Nanobody design against Legionella pneumophila RuvC

The target was the crossover junction endodeoxyribonuclease RuvC of Legionella pneumophila: MTIILGIDPGSRVTGYGLIKESDRKIAYIDSGCIRTSNDVELSHKLLQIYDGICELMDHYSPTEVAIEQIFMHNNPNSALKLGHARGVAMVAAASHRAKICEYSAREIKQSVVGYGAAEKDQVSHMVVELLQLNRAPQKDAADALAIAICHSHMRNGLSKLIGSRGTKRRRMRL

The starting nanobody, numbered sequentially rather than by an antibody scheme, was: DVQLQASGGGSVQAGGSLRLSCVASQNISSFNLLGWYRQVPGSQRERVALIFGELIQYAGSVEGRFTISRDNAKNSIYLQMNNLKPEDSAVYYCRAFYRRFYWGQGTQVTVSS

Computed backbone of the complex, before any changes:
Amino acid sequence: MTIILGIDPGSRVTGYGLIKESDRKIAYIDSGCIRTSNDVELSHKLLQIYDGICELMDHYSPTEVAIEQIFMHNNPNSALKLGHARGVAMVAAASHRAKICEYSAREIKQSVVGYGAAEKDQVSHMVVELLQLNRAPQKDAADALAIAICHSHMRNGLSKLIGSRGTKRRRMRL
Amino acid sequence: DVQLQASGGGSVQAGGSLRLSCVASQNISSFNLLGWYRQVPGSQRERVALIFGELIQYAGSVEGRFTISRDNAKNSIYLQMNNLKPEDSAVYYCRAFYRRFYWGQGTQVTVSS
């Protein structure tokens, strides 16, 4: 049995999703968002993210953490803020000795929906189906659950079984 | 728009077998998810069987007795139901995902003691 924490980093809203994997079956544990205060400096927003992830690590004791890779864009300020949030999330997970893996948006979509160009609504609907949820989670939480599902599928070699042949990438960052 | 037509329901005594069929209005070879669900009046629909890519999963209550399959040449999804029990009585629905989810119309399965 393995508890996997998926993290969708964001400077204002960071999504999280927790799943349990046992005998190649996945089950929902929890999901939600860490929201940062609007009226504080970046350093305090980052502290809020760090503390929130540490609380999740303390409460659920995930041994594996999956995080979405940053997509580089023409807007360097947005990329830097996302990089800060992502770095803090990684430090929080590493401080609890979790294994950290990274996945691209394309890998996540391929693993969860079956093709890499899937739309966000398709991802959310497939998360609901695969985890047998009664209702769709909040959008960032659904994205974080998708990241966790992707990790479970990649960890078990299921990505070849679910869709077209995508890039096999597993990254461990410390 | 994908249309799904389920058939093959009926009445059978406990221990018997039925085979449900679901025909899609278009080629299903590119469909990533195919499934069978069932509903007893007054309850939520529950997933009975799922194909997602090459992954196949069953509800614990039917594992070992039911088999889901697909025939891409016939655009069809099947549910072979063996050793049927009265608690398997329900309306059965097929479901597919192709860019969005689609439901078939239900087919009634009734298992008598």
């Amino acid at each position: 049995m393995t508890i996997i924490l998926g993290i969708d980093p964001g400077s204002r809203v960071t999504g999280y999703g927790l799943i349990k994997e046992s005998d190649r079956k996945i089950a929902y544990i929890d999901s939600g968002c860490i929201r940062t205060s609007n009226d504080v400096e970046l350093s305090h927003k980052l502290l809020q993210i760090y503390d929130g992830i540490c609380e999740l690590m303390d409460h659920y004791s995930p041994t594996e953490v999956a995080i979405e890779q940053i997509f580089m864009h023409n807007n360097p300020n947005s990329a830097l803020k996302l990089g800060h949030a992502r770095g803090v999330a990684m430090v929080a997970a590493a401080s609890h000795r979790a294994k950290i893996c990274e996945y691209s948006a394309r890998e996540i979509k391929q693993s969860v929906v079956g093709y890499g160009a899937a739309e966000k609504d398709q991802v959310s609907h497939m998360v609901v189906e695969l985890l047998q949820l009664n209702r769709a989670p909040q959008k960032d939480a659904a994205d974080a659950l998708a990241i966790a599902i992707c990790h479970s599928h990649m960890r078990n070699g299921l990505s070849k079984l679910i869709g077209s042949r995508g890039t096999k990438r597993r990254r461990m960052r410390l | 728009d994908v249309q799904l037509q389920a058939s093959g329901g009926g009445s059978v005594q406990a221990g018997g077998s039925l085979r449900l069929s679901c025909v899609a209005s278009q080629n299903i070879s590119s469909f990533n998810l195919l499934g069978w669900y069932r509903q007893v009046p007054g309850s939520q629909r529950e997933r009975v069987a799922l194909i997602f890519g090459e992954l196949i999963q069953y509800a614990g209550s039917v594992e070992g007795r039911f088999t889901i399959s697909r025939d891409n040449a016939k655009n069809s999804i099947y549910l072979q139901m063996n050793n049927l029990k009265p608690e398997d009585s329900a309306v059965y629905y097929c479901r597919a995902f192709y860019r969005r989810f689609y439901w078939g119309q239900g087919t009634q399965v009734t298992v008598s003691s």

Every structure and binding outcome here came from prediction, and none was measured.

Step 1. The binder's phenylalanine 52 was swapped to tyrosine and glutamate 54 to aspartate, and predicted affinity worsened. In CDR2, Phe52 had rested against the target's Val112, Val113, Met126, Leu130 and His153, and Glu54 against its Leu161. The variant could not be placed reliably. A hydroxyl may have suited that greasy patch poorly, but the swaps were not separated, and the starting design remained the reference.

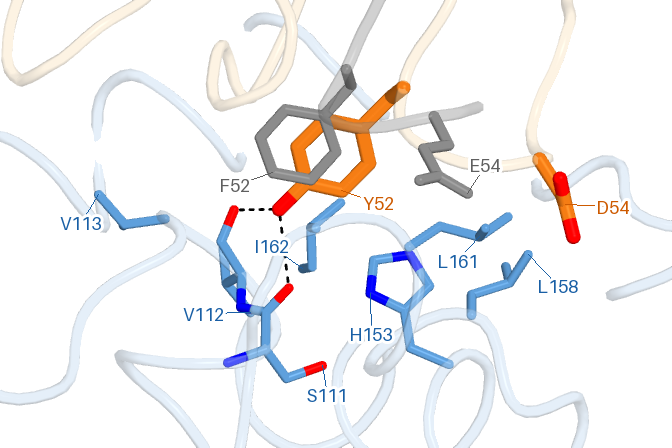
Phenylalanine 52 to tyrosine and glutamate 54 to aspartate near the target's Val112, Val113, His153 and Leu161, with old side chains gray, new ones orange and target residues blue. Here and below, any dashes link polar atoms that lie close in one sampled model; a bond that most other predictions lack is treated as absent in the text.

Step 2. With CDR2 glutamine 57 changed to arginine, the modelled grip was looser than before. Gln57 had only grazed the target's Arg24 and Lys25, and the variant found no convincing position. Repulsion between positive charges was a plausible cause. The swap was dropped.

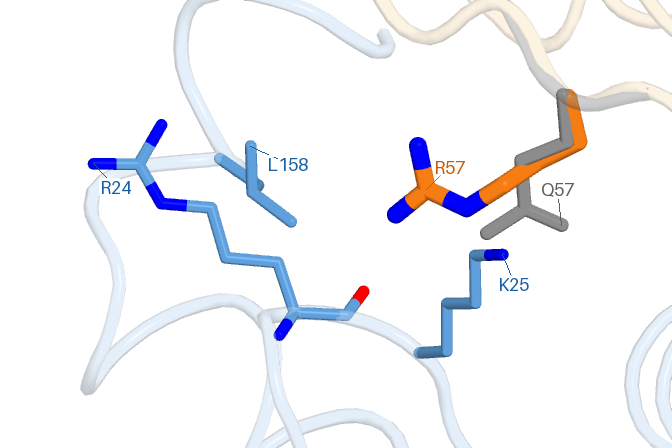
Glutamine 57 to arginine, overlaid on the earlier pose, with the target's Arg24 and Lys25.

Step 3. Changing glutamate 54 to valine was expected to improve binding. The pose shifted, and Val54 lay against the target's Asn156 and Lys160 instead of Leu161. The binder's Asn32 moved its hydrogen bond from the backbone of target Val113 to Val112, while binder Arg47 lost its salt bridge to target Glu129. Shedding a charge beside a leucine may have helped, though the rearrangement obscured the cause. This variant became the reference.

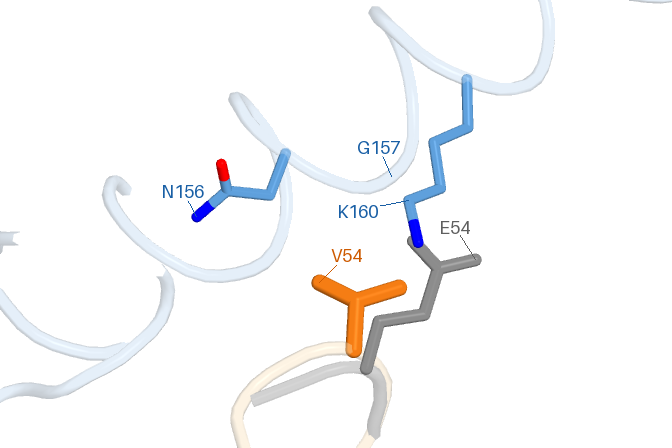
Glutamate 54 to valine near the target's Asn156 and Lys160, with the old binder overlaid on the new pose.

Step 4. The variant with CDR1 leucine 33 changed to tyrosine showed essentially unchanged predicted binding. The larger ring kept the target's Met126 and reached its Leu130. New hydrogen bonds appeared elsewhere, but binder Asn32 and Leu55 lost their packing against target Val113 and Ile26, respectively. Gains and losses may have cancelled, and the reference stood.

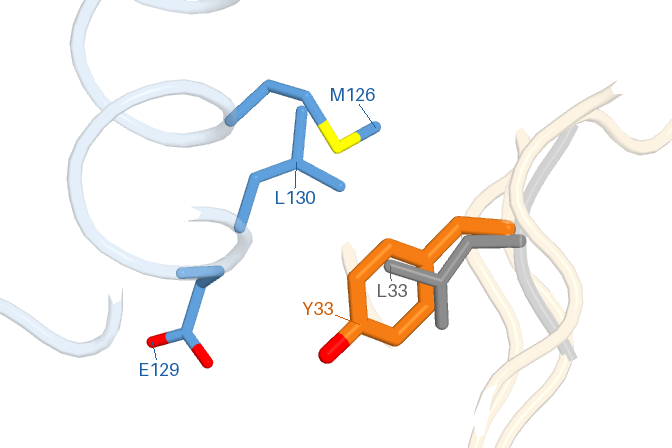
Leucine 33 to tyrosine, with the target's Met126, Glu129 and Leu130.

Step 5. CDR2 leucine 55 was swapped to tryptophan, and predicted affinity held about level. Leu55 had touched the target's Arg24 and Ile26, and tryptophan extended that reach to Ile149, Ser152 and His153. The contacts did not explain why broader coverage brought no benefit. The swap was not kept.

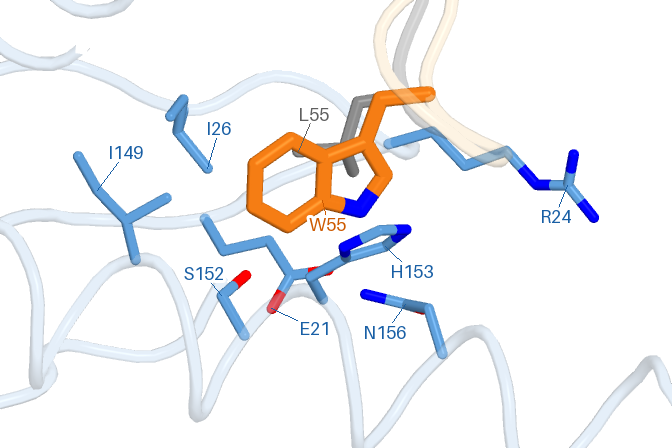
Leucine 55 to tryptophan among the target's Arg24, Ile26, Ile149, Ser152 and His153.

Step 6. With glycine 53 changed to leucine and phenylalanine 97 to tyrosine, the modelled grip was far tighter. In CDR2, Gly53 had scarcely reached the target's His153, whereas Leu53, in a shifted pose, nestled against its Gly114, Leu158 and Met172. In CDR3, Tyr97 kept the old ring's contacts with target Val113 and Met126. Binder Asn32 also regained its bond to the target's Val113 backbone. New hydrophobic burial at 53 was a likely explanation, though neither swap was tested alone. Both entered the reference.

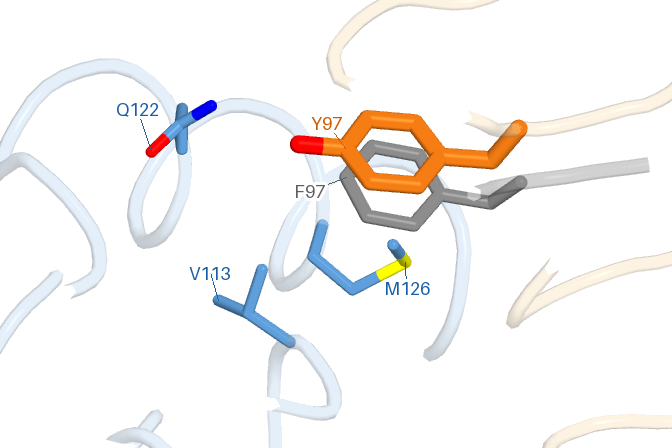
Phenylalanine 97 to tyrosine, with the target's Val113, Gln122 and Met126.

Step 7. Changing serine 30 to arginine, tyrosine 58 to arginine and tyrosine 97 to methionine was expected to weaken binding greatly. In CDR1, Ser30 had brushed the target's Leu174, while Arg30 made no lasting contact. Position 58 in CDR2 stayed at the fringe of target Lys25, now with a like charge. Met97 held target Met126 but lost Val113. Either the added charge or the missing ring could have mattered, and nothing was kept.

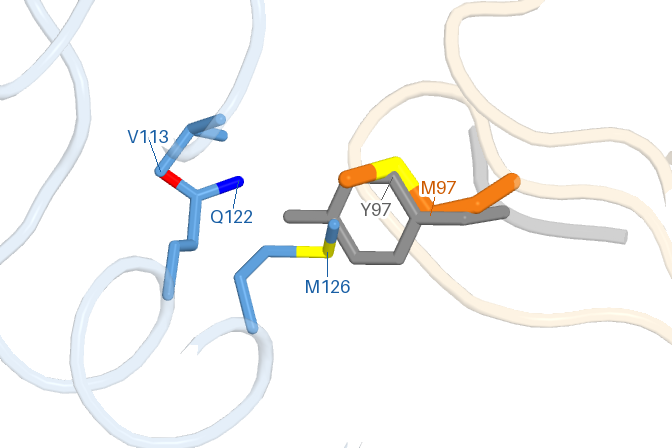
Tyrosine 97 to methionine, with the target's Val113, Gln122 and Met126.

Step 8. The variant combining phenylalanine 31 to isoleucine, leucine 55 to lysine and tyrosine 97 to leucine showed much poorer predicted binding. No dependable arrangement emerged. CDR1's Phe31 had lacked a stable partner, but Leu55 had by then settled against the target's His153 and Asn156, and Tyr97 against its Val113 and Met126. Disturbing those packed positions seemed the likelier cause. The reference stayed.

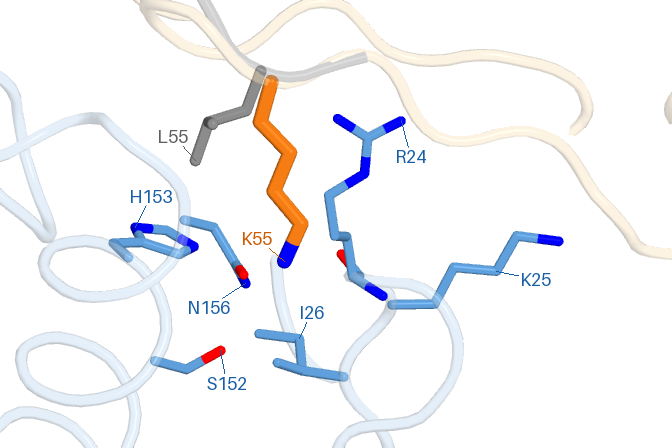
Leucine 55 to lysine, overlaid on the earlier pose, with the target's Arg24, Lys25, His153 and Asn156.

Step 9. Phenylalanine 31 was swapped to glycine, phenylalanine 52 to leucine and phenylalanine 101 to tyrosine, and predicted affinity fell sharply. Phe52 had covered the target's Ser111, Val112, Val113, Met126, Leu130 and His153, while Phe101 in CDR3 had lain along its His125, Met126 and Glu129. The variant's position was uncertain. Altering either ring, or loosening CDR1 with glycine, might have been responsible. All were discarded.

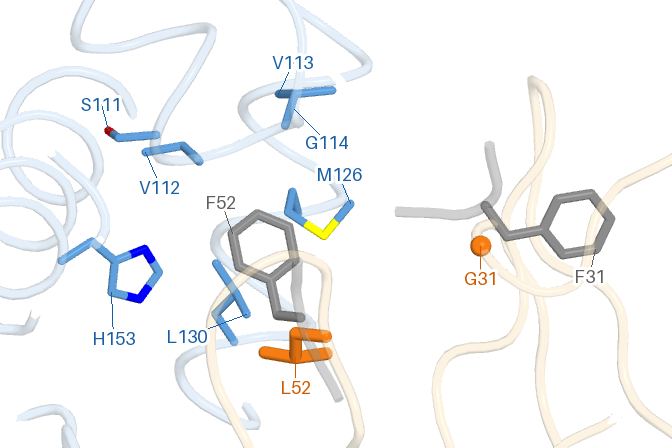
Phenylalanine 52 to leucine and phenylalanine 31 to glycine, overlaid on the earlier pose, with the target's Val112, Val113, Met126, Leu130 and His153.

Step 10. With phenylalanine 52 alone changed to serine, the modelled grip was far looser. No credible docking remained. A small polar side chain presumably could not cover the hydrophobic surface formed by the target's Val112, Val113, Met126 and Leu130. The reference kept Phe52.

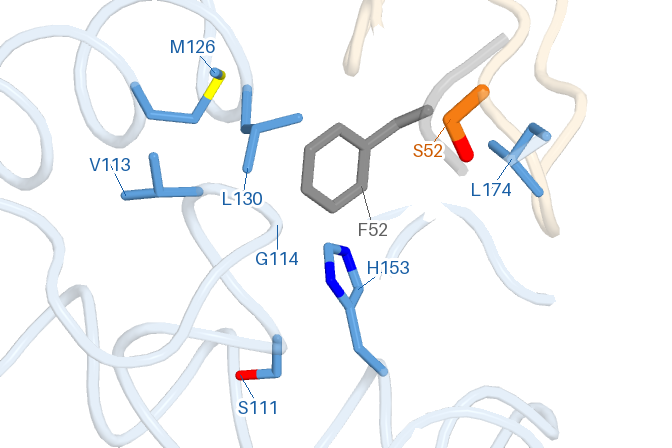
Phenylalanine 52 to serine, overlaid on the earlier pose, with the target's Val113, Met126, Leu130 and His153.

Step 11. Changing phenylalanine 52 to leucine, leucine 53 to glycine and valine 54 to glycine was expected to weaken binding severely. The complex could not be modelled with confidence. Val54 had only skimmed the target's Leu158 and Leu161, but Phe52 and Leu53 had been well packed. Stripping bulk from CDR2 probably cost both burial and rigidity, and the swaps were dropped.

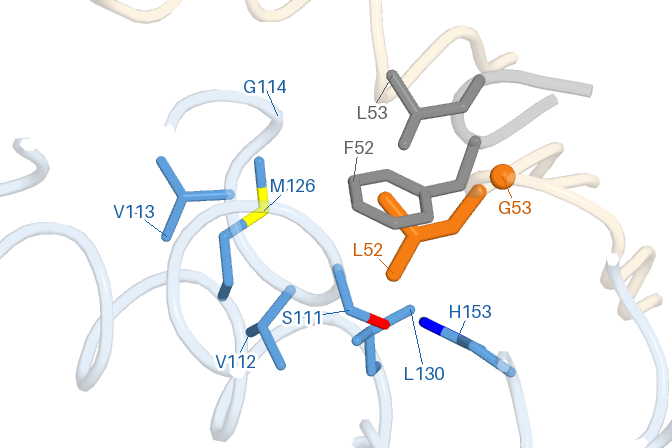
Phenylalanine 52 to leucine and leucine 53 to glycine, with the target's Val113, Gly114, Met126 and His153.

Step 12. The variant combining asparagine 32 to threonine, leucine 33 to tyrosine and tyrosine 97 to phenylalanine showed better predicted binding. Thr32 preserved the hydrogen bond to the target's Val113 backbone and added packing against its Gly114. Tyr33 pressed against target Met126, Glu129 and Leu130, which leucine had hardly reached, and Phe97 added target Gln122. Binder Arg47 and Gln57 gained hydrogen bonds to the backbones of target Leu130 and Arg24, respectively. Tyr33 alone had been neutral in step 4, so the gain may have depended on its companions or the newer pose. This became the reference.

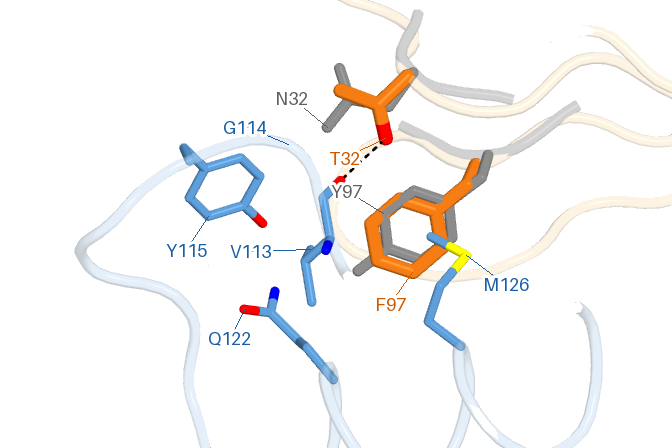
Tyrosine 97 to phenylalanine and asparagine 32 to threonine, with the target's Val113, Gly114, Gln122 and Met126.

Step 13. Phenylalanine 97 was swapped to asparagine, and predicted affinity worsened steeply. Asn97 retained the target's Met126 but lost its Val113 and Gln122. Together with step 7, this suggested that an aromatic ring was needed to span those residues. The reference was unchanged.

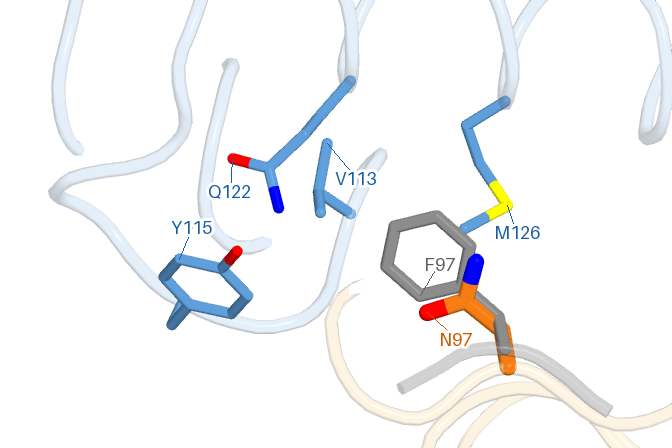
Phenylalanine 97 to asparagine, with the target's Val113, Gln122 and Met126.

Step 14. With leucine 55 changed to asparagine and phenylalanine 101 to histidine, the modelled grip was much looser. Leu55 had leaned on the target's His153 and Asn156, and Phe101 on its His125, Met126 and Glu129, but the variant had no well-defined placement. Both swaps put polar groups where nonpolar ones had packed, so either could have been at fault. Neither was kept.

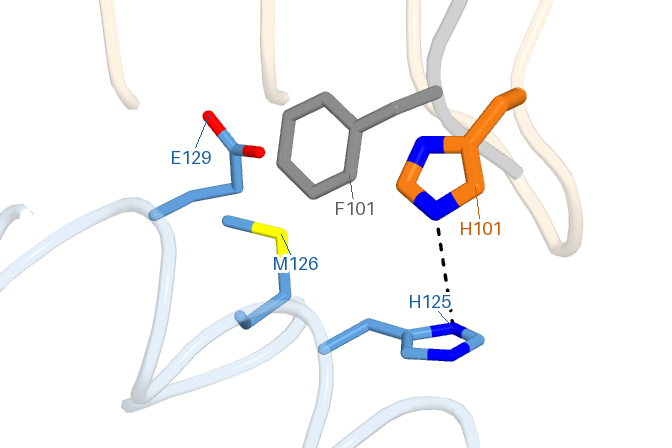
Phenylalanine 101 to histidine, with the target's His125, Met126 and Glu129.

Step 15. Changing only phenylalanine 101 to tyrosine was expected to weaken binding greatly. One added hydroxyl left the variant without a trustworthy pose. It may have crowded the helix bearing the target's His125, Met126 and Glu129, or been buried without a partner. This swap might therefore also have sufficed for the loss in step 9. The reference stood.

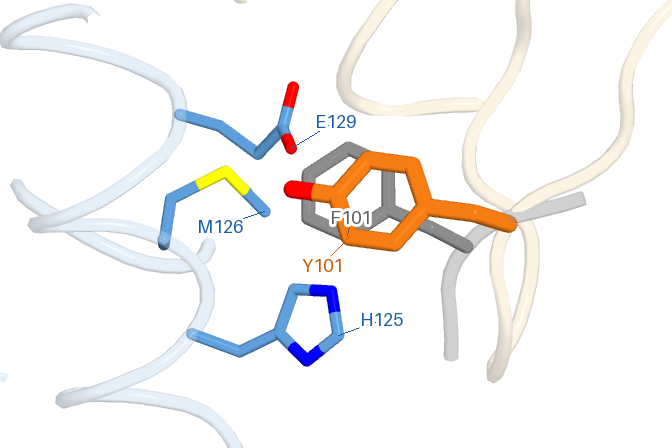
Phenylalanine 101 to tyrosine, with the target's His125, Met126 and Glu129.

The best design came from step 12 and differed from the start by Thr32, Tyr33, Leu53 and Val54. It had a confidently modelled interface and far better predicted binding: DVQLQASGGGSVQAGGSLRLSCVASQNISSFTYLGWYRQVPGSQRERVALIFLVLIQYAGSVEGRFTISRDNAKNSIYLQMNNLKPEDSAVYYCRAFYRRFYWGQGTQVTVSS

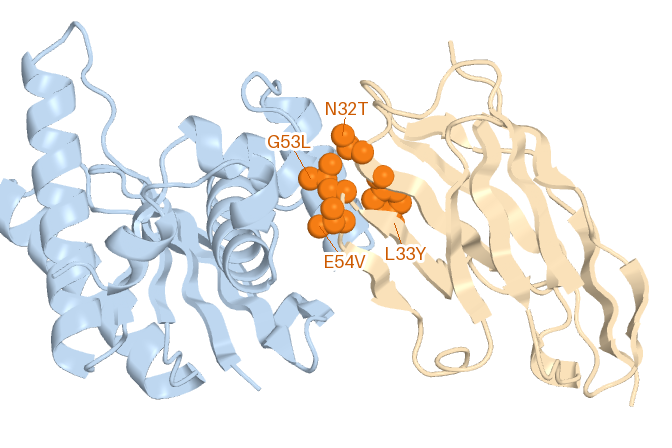
The whole final complex, with the target pale blue, the binder pale orange and side chains that differ from the start as orange spheres.

The predictions favored a binder that covered the target's Val113, Met126 and Leu130 with aromatic rings. At binder positions 52 and 101 they favored phenylalanine, since every variant replacing either fared worse. Position 97 accommodated phenylalanine or tyrosine. The improving designs also brought leucine at 53, facing target Gly114 and Leu158, uncharged valine at 54, and threonine and tyrosine at 32 and 33, though only valine's benefit was isolated. Position 55 tolerated leucine or tryptophan.

Polar contacts bordered this core. The binder's Tyr37, Arg47 and Arg95 engaged target Glu129, its Glu63 paired with target Lys25, and the backbone of its Arg99 bonded to target Gln122, though none of these binder positions was varied. The predictions argued against small polar residues at 52 or 97, a hydroxyl on the ring at 101, and added positive charge near the target's Arg24 and Lys25, and, less certainly, against polar side chains at 55.